# Shaping a minibinder against a nuclear transport factor 2 family protein

The starting design is a helical minibinder of 94 residues that rests its third and fourth helices against the target, a nuclear transport factor 2 family protein from Actinomycetes. All structures and binding effects here are computed from modelled interfaces, not measured.

Target sequence: MSTPATVLTPSTESASEALRSLYTALAAGDVAGVTARLHPDVVVVEPHELPYGGIHQGRDAFLHNVLGVMMSHAAVTLETFELYEGADGATGVLHGTLTAHTSGEQLPLHMVEVHRITDGRSTRMEIYLENPAALAAFYRRNPAPASA

Starting design: SKPITEEELKKLLKKLKKLKKKIKKKFKGKVSEEEMKKVDEIFEAIEKAAKEEGLTDMTKEEVVDLFFDMQLDQGGLNFDLFYSIFFGFKDALR

Backbone model:
Amino acid sequence: MSTPATVLTPSTESASEALRSLYTALAAGDVAGVTARLHPDVVVVEPHELPYGGIHQGRDAFLHNVLGVMMSHAAVTLETFELYEGADGATGVLHGTLTAHTSGEQLPLHMVEVHRITDGRSTRMEIYLENPAALAAFYRRNPAPASA
Amino acid sequence: SKPITEEELKKLLKKLKKLKKKIKKKFKGKVSEEEMKKVDEIFEAIEKAAKEEGLTDMTKEEVVDLFFDMQLDQGGLNFDLFYSIFFGFKDALR
Repeated sequence: MSTPATVLTPSTESASEALRSLYTALAAGDVAGVTARLHPDVVVVEPHELPYGGIHQGRDAFLHNVLGVMMSHAAVTLETFELYEGADGATGVLHGTLTAHTSGEQLPLHMVEVHRITDGRSTRMEIYLENPAALAAFYRRNPAPASA
Repeated sequence: SKPITEEELKKLLKKLKKLKKKIKKKFKGKVSEEEMKKVDEIFEAIEKAAKEEGLTDMTKEEVVDLFFDMQLDQGGLNFDLFYSIFFGFKDALR
């Protein structure tokens, strides 16, 4: 009896596995790994209380206007994450710590990210914070270094 | 916003060389040799663009965005290195 012919299979990577890859890259500080998991046209929705609150269209906008602003205030350490598979994507529950560049003040970061994932890349990211007011206040206490 | 001047461009080119040295010193022994090679490539591309692409047609904000896009296109940097360079660009144009 012959072995059946090899069947071309579609990708077997789940949305949770793609999101795990994104968070693993984030935890390692791997910019290329993070960008590889974001669709160029990704939509990012941030809590309105934050200096980067609202809707950001595109991967470049996210990297420049969300991560760039956050990184201007503080270093981010991602400590743990848990993943939950959904119908059209995955949800991450994250715990991390911000450390302000200027003061060294630390703030725990507890958040949920709801991702829509297509072909191993996030096409929509909705960010929910446990305490958005605390983060907004942390940024006000710890402004980014001055620019002219 | 107004376009950058020729004098501002000359100062930018000098500041980019100083920034490159600062970055390489700050991260010596803290990043891989491949990452450090990417730093050289990023600064080479940016300095070439500054000399050849007529940046005096652009505002400072447009130049910052151009440099950010060029840095992203090169790839291969960790977050600390990537954003340290980017903030250095913004500072150099201040």

On binder helix 3, F68 and L72 lie against target L63, F68 also meets target H64, and D69 sits near target D60. On helix 4, F79 occupies a hydrophobic patch formed by target L26, G29, V31, V34, L67 and M71. Binder F82, Y83, F86 and F87 continue the aromatic face. Below, residues belong to the binder unless marked as the target's.

## The helical face and its connecting loop

What does Y83Q+R94K do to the starting design?

Result: Predicted affinity decreases, and the variant cannot be placed reliably on the target. Y83 hydrogen-bonds to the backbone of target L63 and covers target L67, G68 and M71, whereas R94 only grazes target A146. Losing the tyrosine is the likelier cause, although the swaps are not separated.

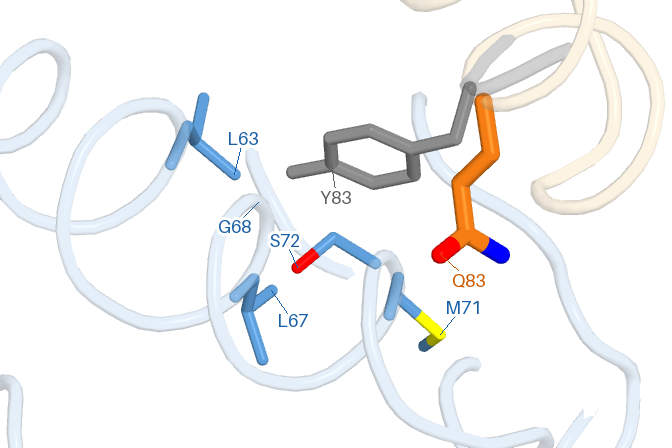
Y83Q is overlaid on the earlier pose, with the old side chain gray, the new one orange, and target L63, L67, G68 and M71 blue. Dashes in these pictures mark polar contacts in a single prediction; only those that persist from model to model count as bonds in the text.

How does F68L+F79R fare?

Result: The pair is predicted to destabilize the complex severely, leaving no dependable binding geometry. It removes one ring from target L63 and H64 and another from the hydrophobic patch. Burying a charged arginine there is probably costly, though the smaller residue at 68 may contribute.

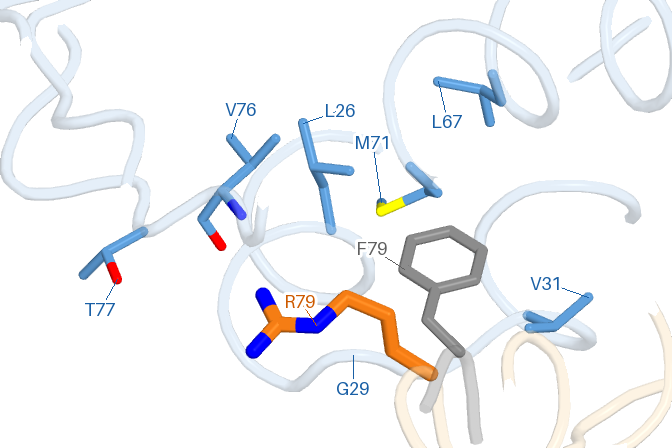
F79R is overlaid on the earlier pose among target L26, G29, V31, L67 and M71.

What follows from D69S+R94M?

Result: Predicted affinity is essentially unchanged, so the starting design remains the running best. Serine removes a negative charge near target D60, and M94 makes no lasting contact. Relieving that apparent repulsion brings no net benefit in this pairing.

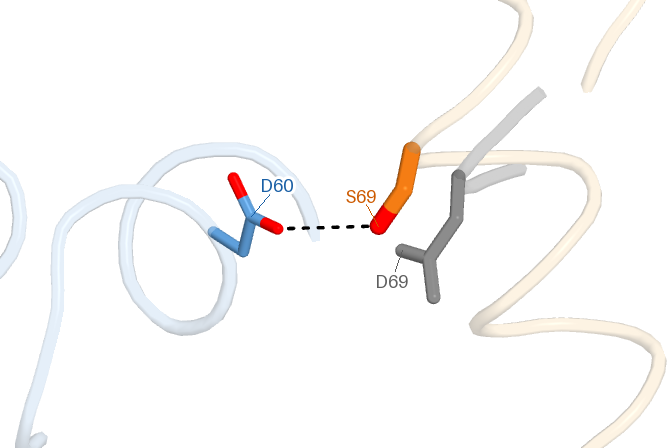
D69S is shown beside target D60.

What happens with F79M+D80E?

Result: This variant is predicted to boost binding and becomes the running best. M79 keeps the backbone hydrogen bond with target G29 and all the packing partners except target V34. E80 brushes target M71, where D80 has no stable contact. Elsewhere, K22 gains target A148 and L72 gains target T35. Flexible methionine may let the binder settle more comfortably, but neither swap can be credited alone.

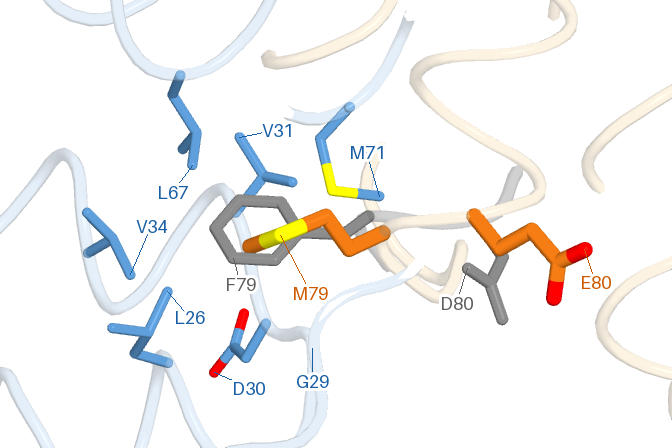
F79M+D80E is shown with target L26, G29, V31, V34, L67 and M71.

How does the complex respond to L77F+N78T?

Result: These loop swaps are computed to be unfavorable. Both positions merely skim target G29 before and after, while F86 loses its packing against target H64. The loop may influence how helix 4 sits.

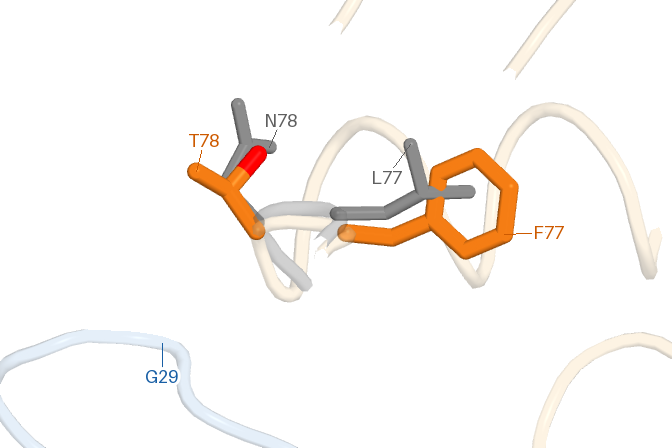
L77F+N78T is shown near target G29.

## Helix 4 and the target's tail

What is the effect of N78F+F87Y?

Result: Predicted affinity decreases. F78 makes only glancing contact with target A28 and G29. Y87 keeps target S72 but trades target G68 and M71 for the tail, touching target A144 and hydrogen-bonding to the backbone of target P145. L72 loses target T35, and D69 is no longer close to target D60. The new bond may fail to repay the lost packing.

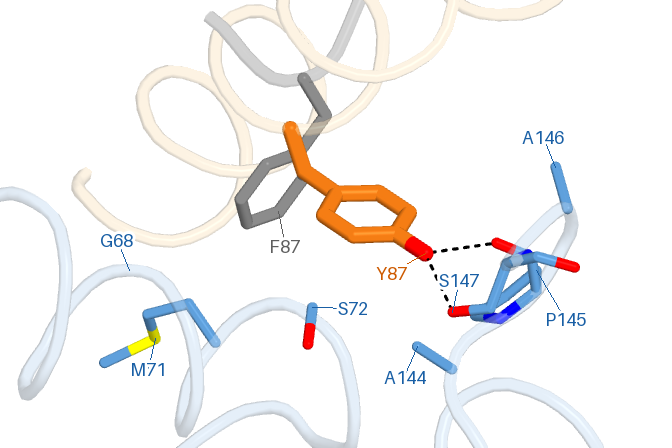
F87Y is shown with target G68, M71, S72, A144 and P145.

Where does F82W+D91N leave the design?

Result: It is predicted to diminish binding sharply. W82 rests on target V31 just as F82 does, position 91 loosens its contact with target S147, and K22 loses target A148. Tryptophan may be too bulky, but these modest contact changes do not explain so large a drop.

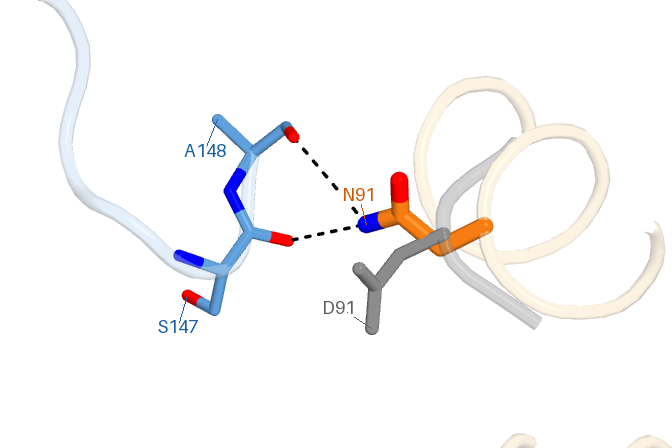
D91N is shown beside target S147 and A148.

What about K22F+D91W?

Result: Predicted affinity holds about level, and the swaps are not kept. Position 22 lets go of target A148, W91 only brushes target S147, and L72 loses target A32. The tail contacts therefore seem dispensable, which points toward F82W as the problem in the previous variant.

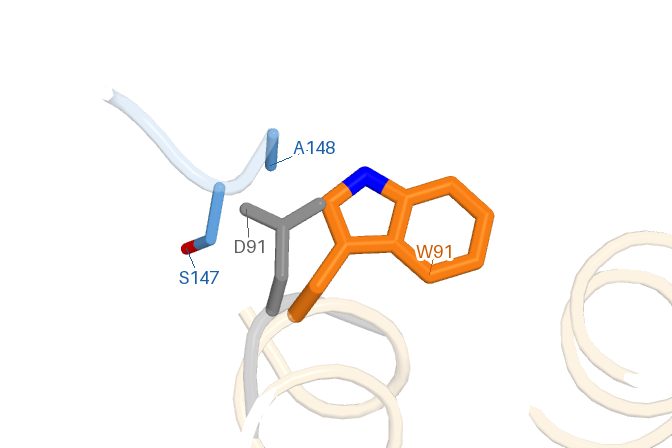
D91W is shown beside target S147 and A148.

## Helix 3 and the hydrophobic patch

How does K20R+D65H compare with the running best?

Result: It is predicted to stabilize the complex, and both swaps are carried forward. Position 20 has no consistent target contact in either form. H65 packs against target H64, which D65 hardly reaches. A ring replacing a negative charge near target D60 plausibly explains the gain, although D65H is not tested alone.

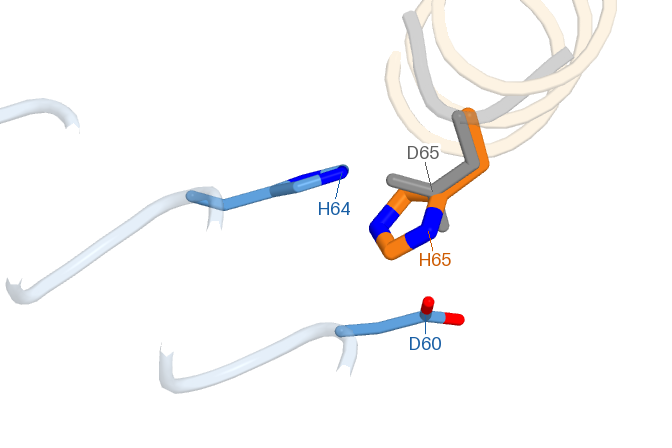
D65H is shown with target D60 and H64.

What does L77Y+M79F change?

Result: Predicted affinity decreases steeply. Y77 adds only a light touch on target V31. F79 regains target V34 but loses target L67, and L72 comes away from target V31 and A32. This fits the idea that methionine seats the neighboring helix better, though Y77 may share responsibility.

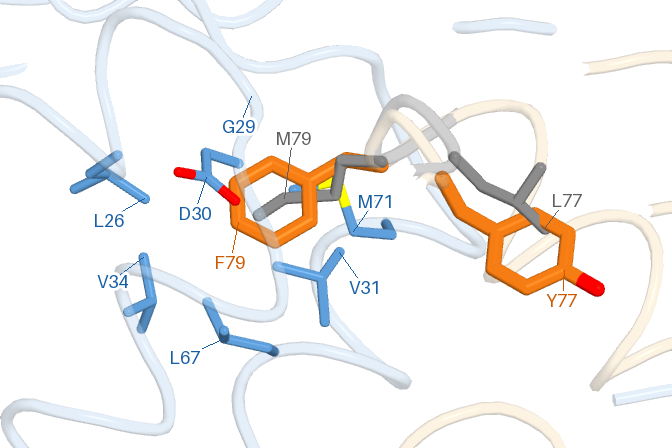
L77Y+M79F is shown with target L26, G29, V31, V34, L67 and M71.

How does L72R+Y83V turn out?

Result: The combination is computed to be highly unfavorable, and no trustworthy pose emerges. In the running best, L72 lies on target V31, A32 and T35, a largely nonpolar surface that probably suits arginine poorly. Valine at 83 lacks both the tyrosine's reach and its hydroxyl. Either swap could be responsible.

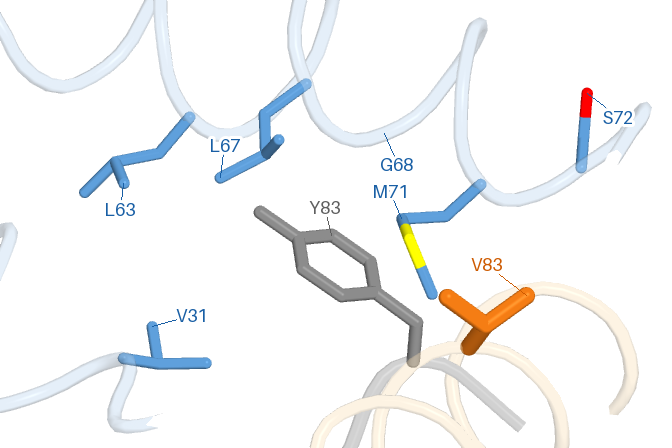
Y83V is overlaid on the earlier pose beside target L63, L67, G68 and M71.

## Along helix 4

What does F87L do on its own?

Result: Predicted affinity increases, making this the running best. L87 keeps target G68 and S72 but gives up target M71, and M79 loses target L67. Lost contacts do not explain a gain; perhaps leucine fits against the target helix with less crowding than a ring.

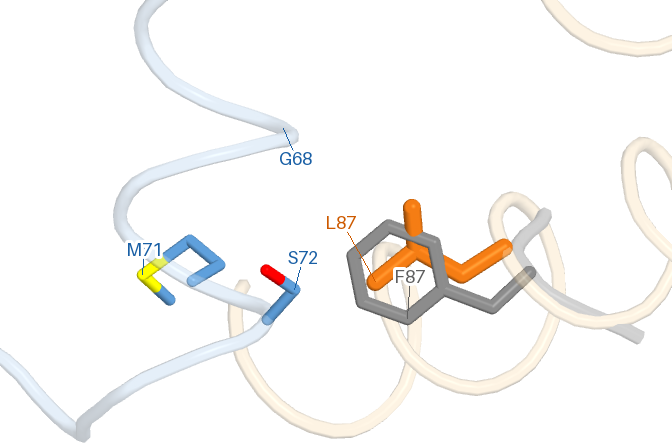
F87L is shown with target G68, M71 and S72.

What comes of L87V+K90Q?

Result: The variant is predicted to destabilize the complex greatly. V87 holds target S72 but no longer reaches target G68. K90 skims target H64 and N65, and Q90 only the former. Valine, being shorter and less suited to helices, may underfill the space over the glycine, though K90Q could also matter.

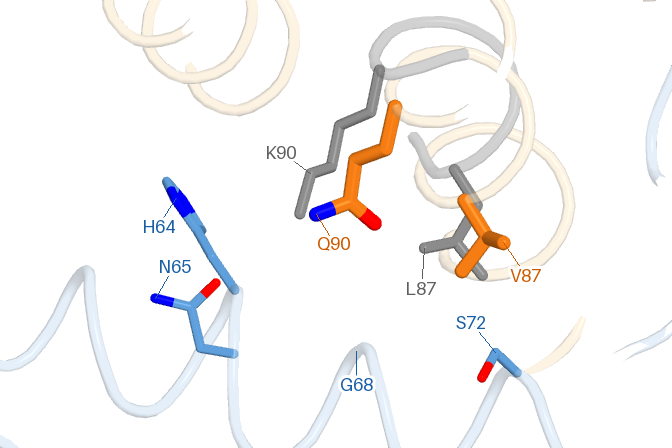
L87V+K90Q is shown with target H64, N65, G68 and S72.

How does Y83F affect the complex?

Result: This single swap is predicted to diminish binding strongly. The ring still covers target L67, G68 and M71, but the hydrogen bond to the backbone of target L63 disappears. Since only the hydroxyl is removed, that bond appears to be a major anchor.

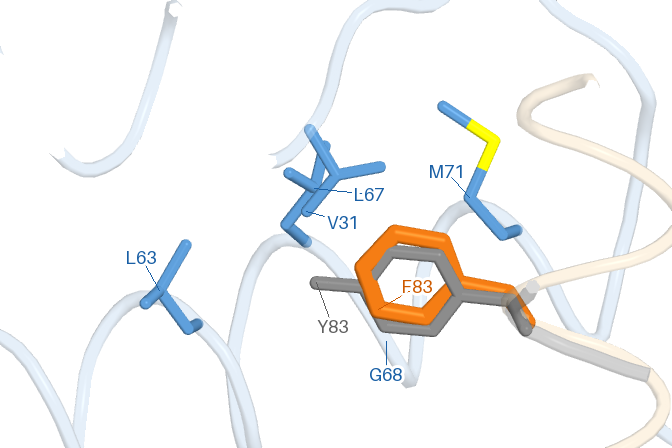
Y83F is shown with target V31, L63, L67, G68 and M71.

What does N78R+D91S bring?

Result: The pair is computed to be roughly neutral, and the running best stands. R78 grazes target G29 as N78 does, while S91 preserves the hydrogen bond to target S147 without the aspartate's packing.

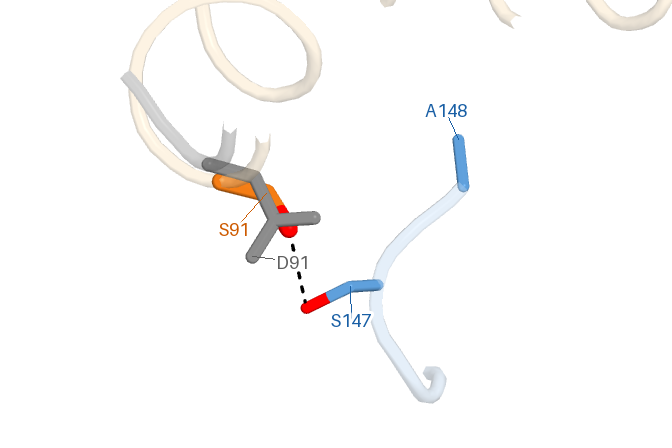
D91S is shown beside target S147 and A148.

## What this target wants from a binder

The best design overall carries K20R+D65H+F79M+D80E+F87L. Its predicted affinity is far above that of the start, and its interface is modelled with confidence.

Final design: SKPITEEELKKLLKKLKKLRKKIKKKFKGKVSEEEMKKVDEIFEAIEKAAKEEGLTDMTKEEVVHLFFDMQLDQGGLNMELFYSIFLGFKDALR

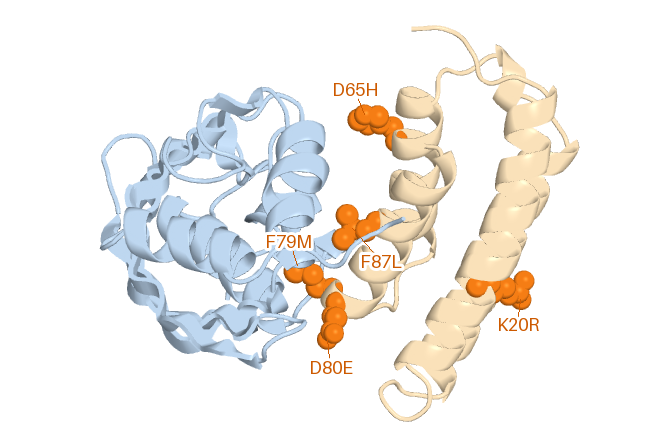
The final complex shows the target in pale blue and the binder in pale orange, with side chains that differ from the start as orange spheres.

The predictions favor a hydrophobic face anchored by tyrosine at 83, whose hydroxyl reaches the backbone of target L63, and a medium-sized leucine at 87 over target G68 and S72. Single swaps support both choices. Paired swaps suggest flexible methionine at 79 in the hydrophobic patch, and histidine at 65, which in the final model packs against target H64 and hydrogen-bonds to target D60.

Nonpolar side chains complete the face: F68 and F86 by target H64, and L72 and F82 by target V31. Contacts from positions 22 and 91 to the target's tail appear less important.

Above all, the predictions argue against removing the hydroxyl at 83. With less certainty, because the swaps come in pairs, they also disfavor arginine at 72 or 79, tryptophan at 82, valine or tyrosine at 87, and aromatic residues at 77.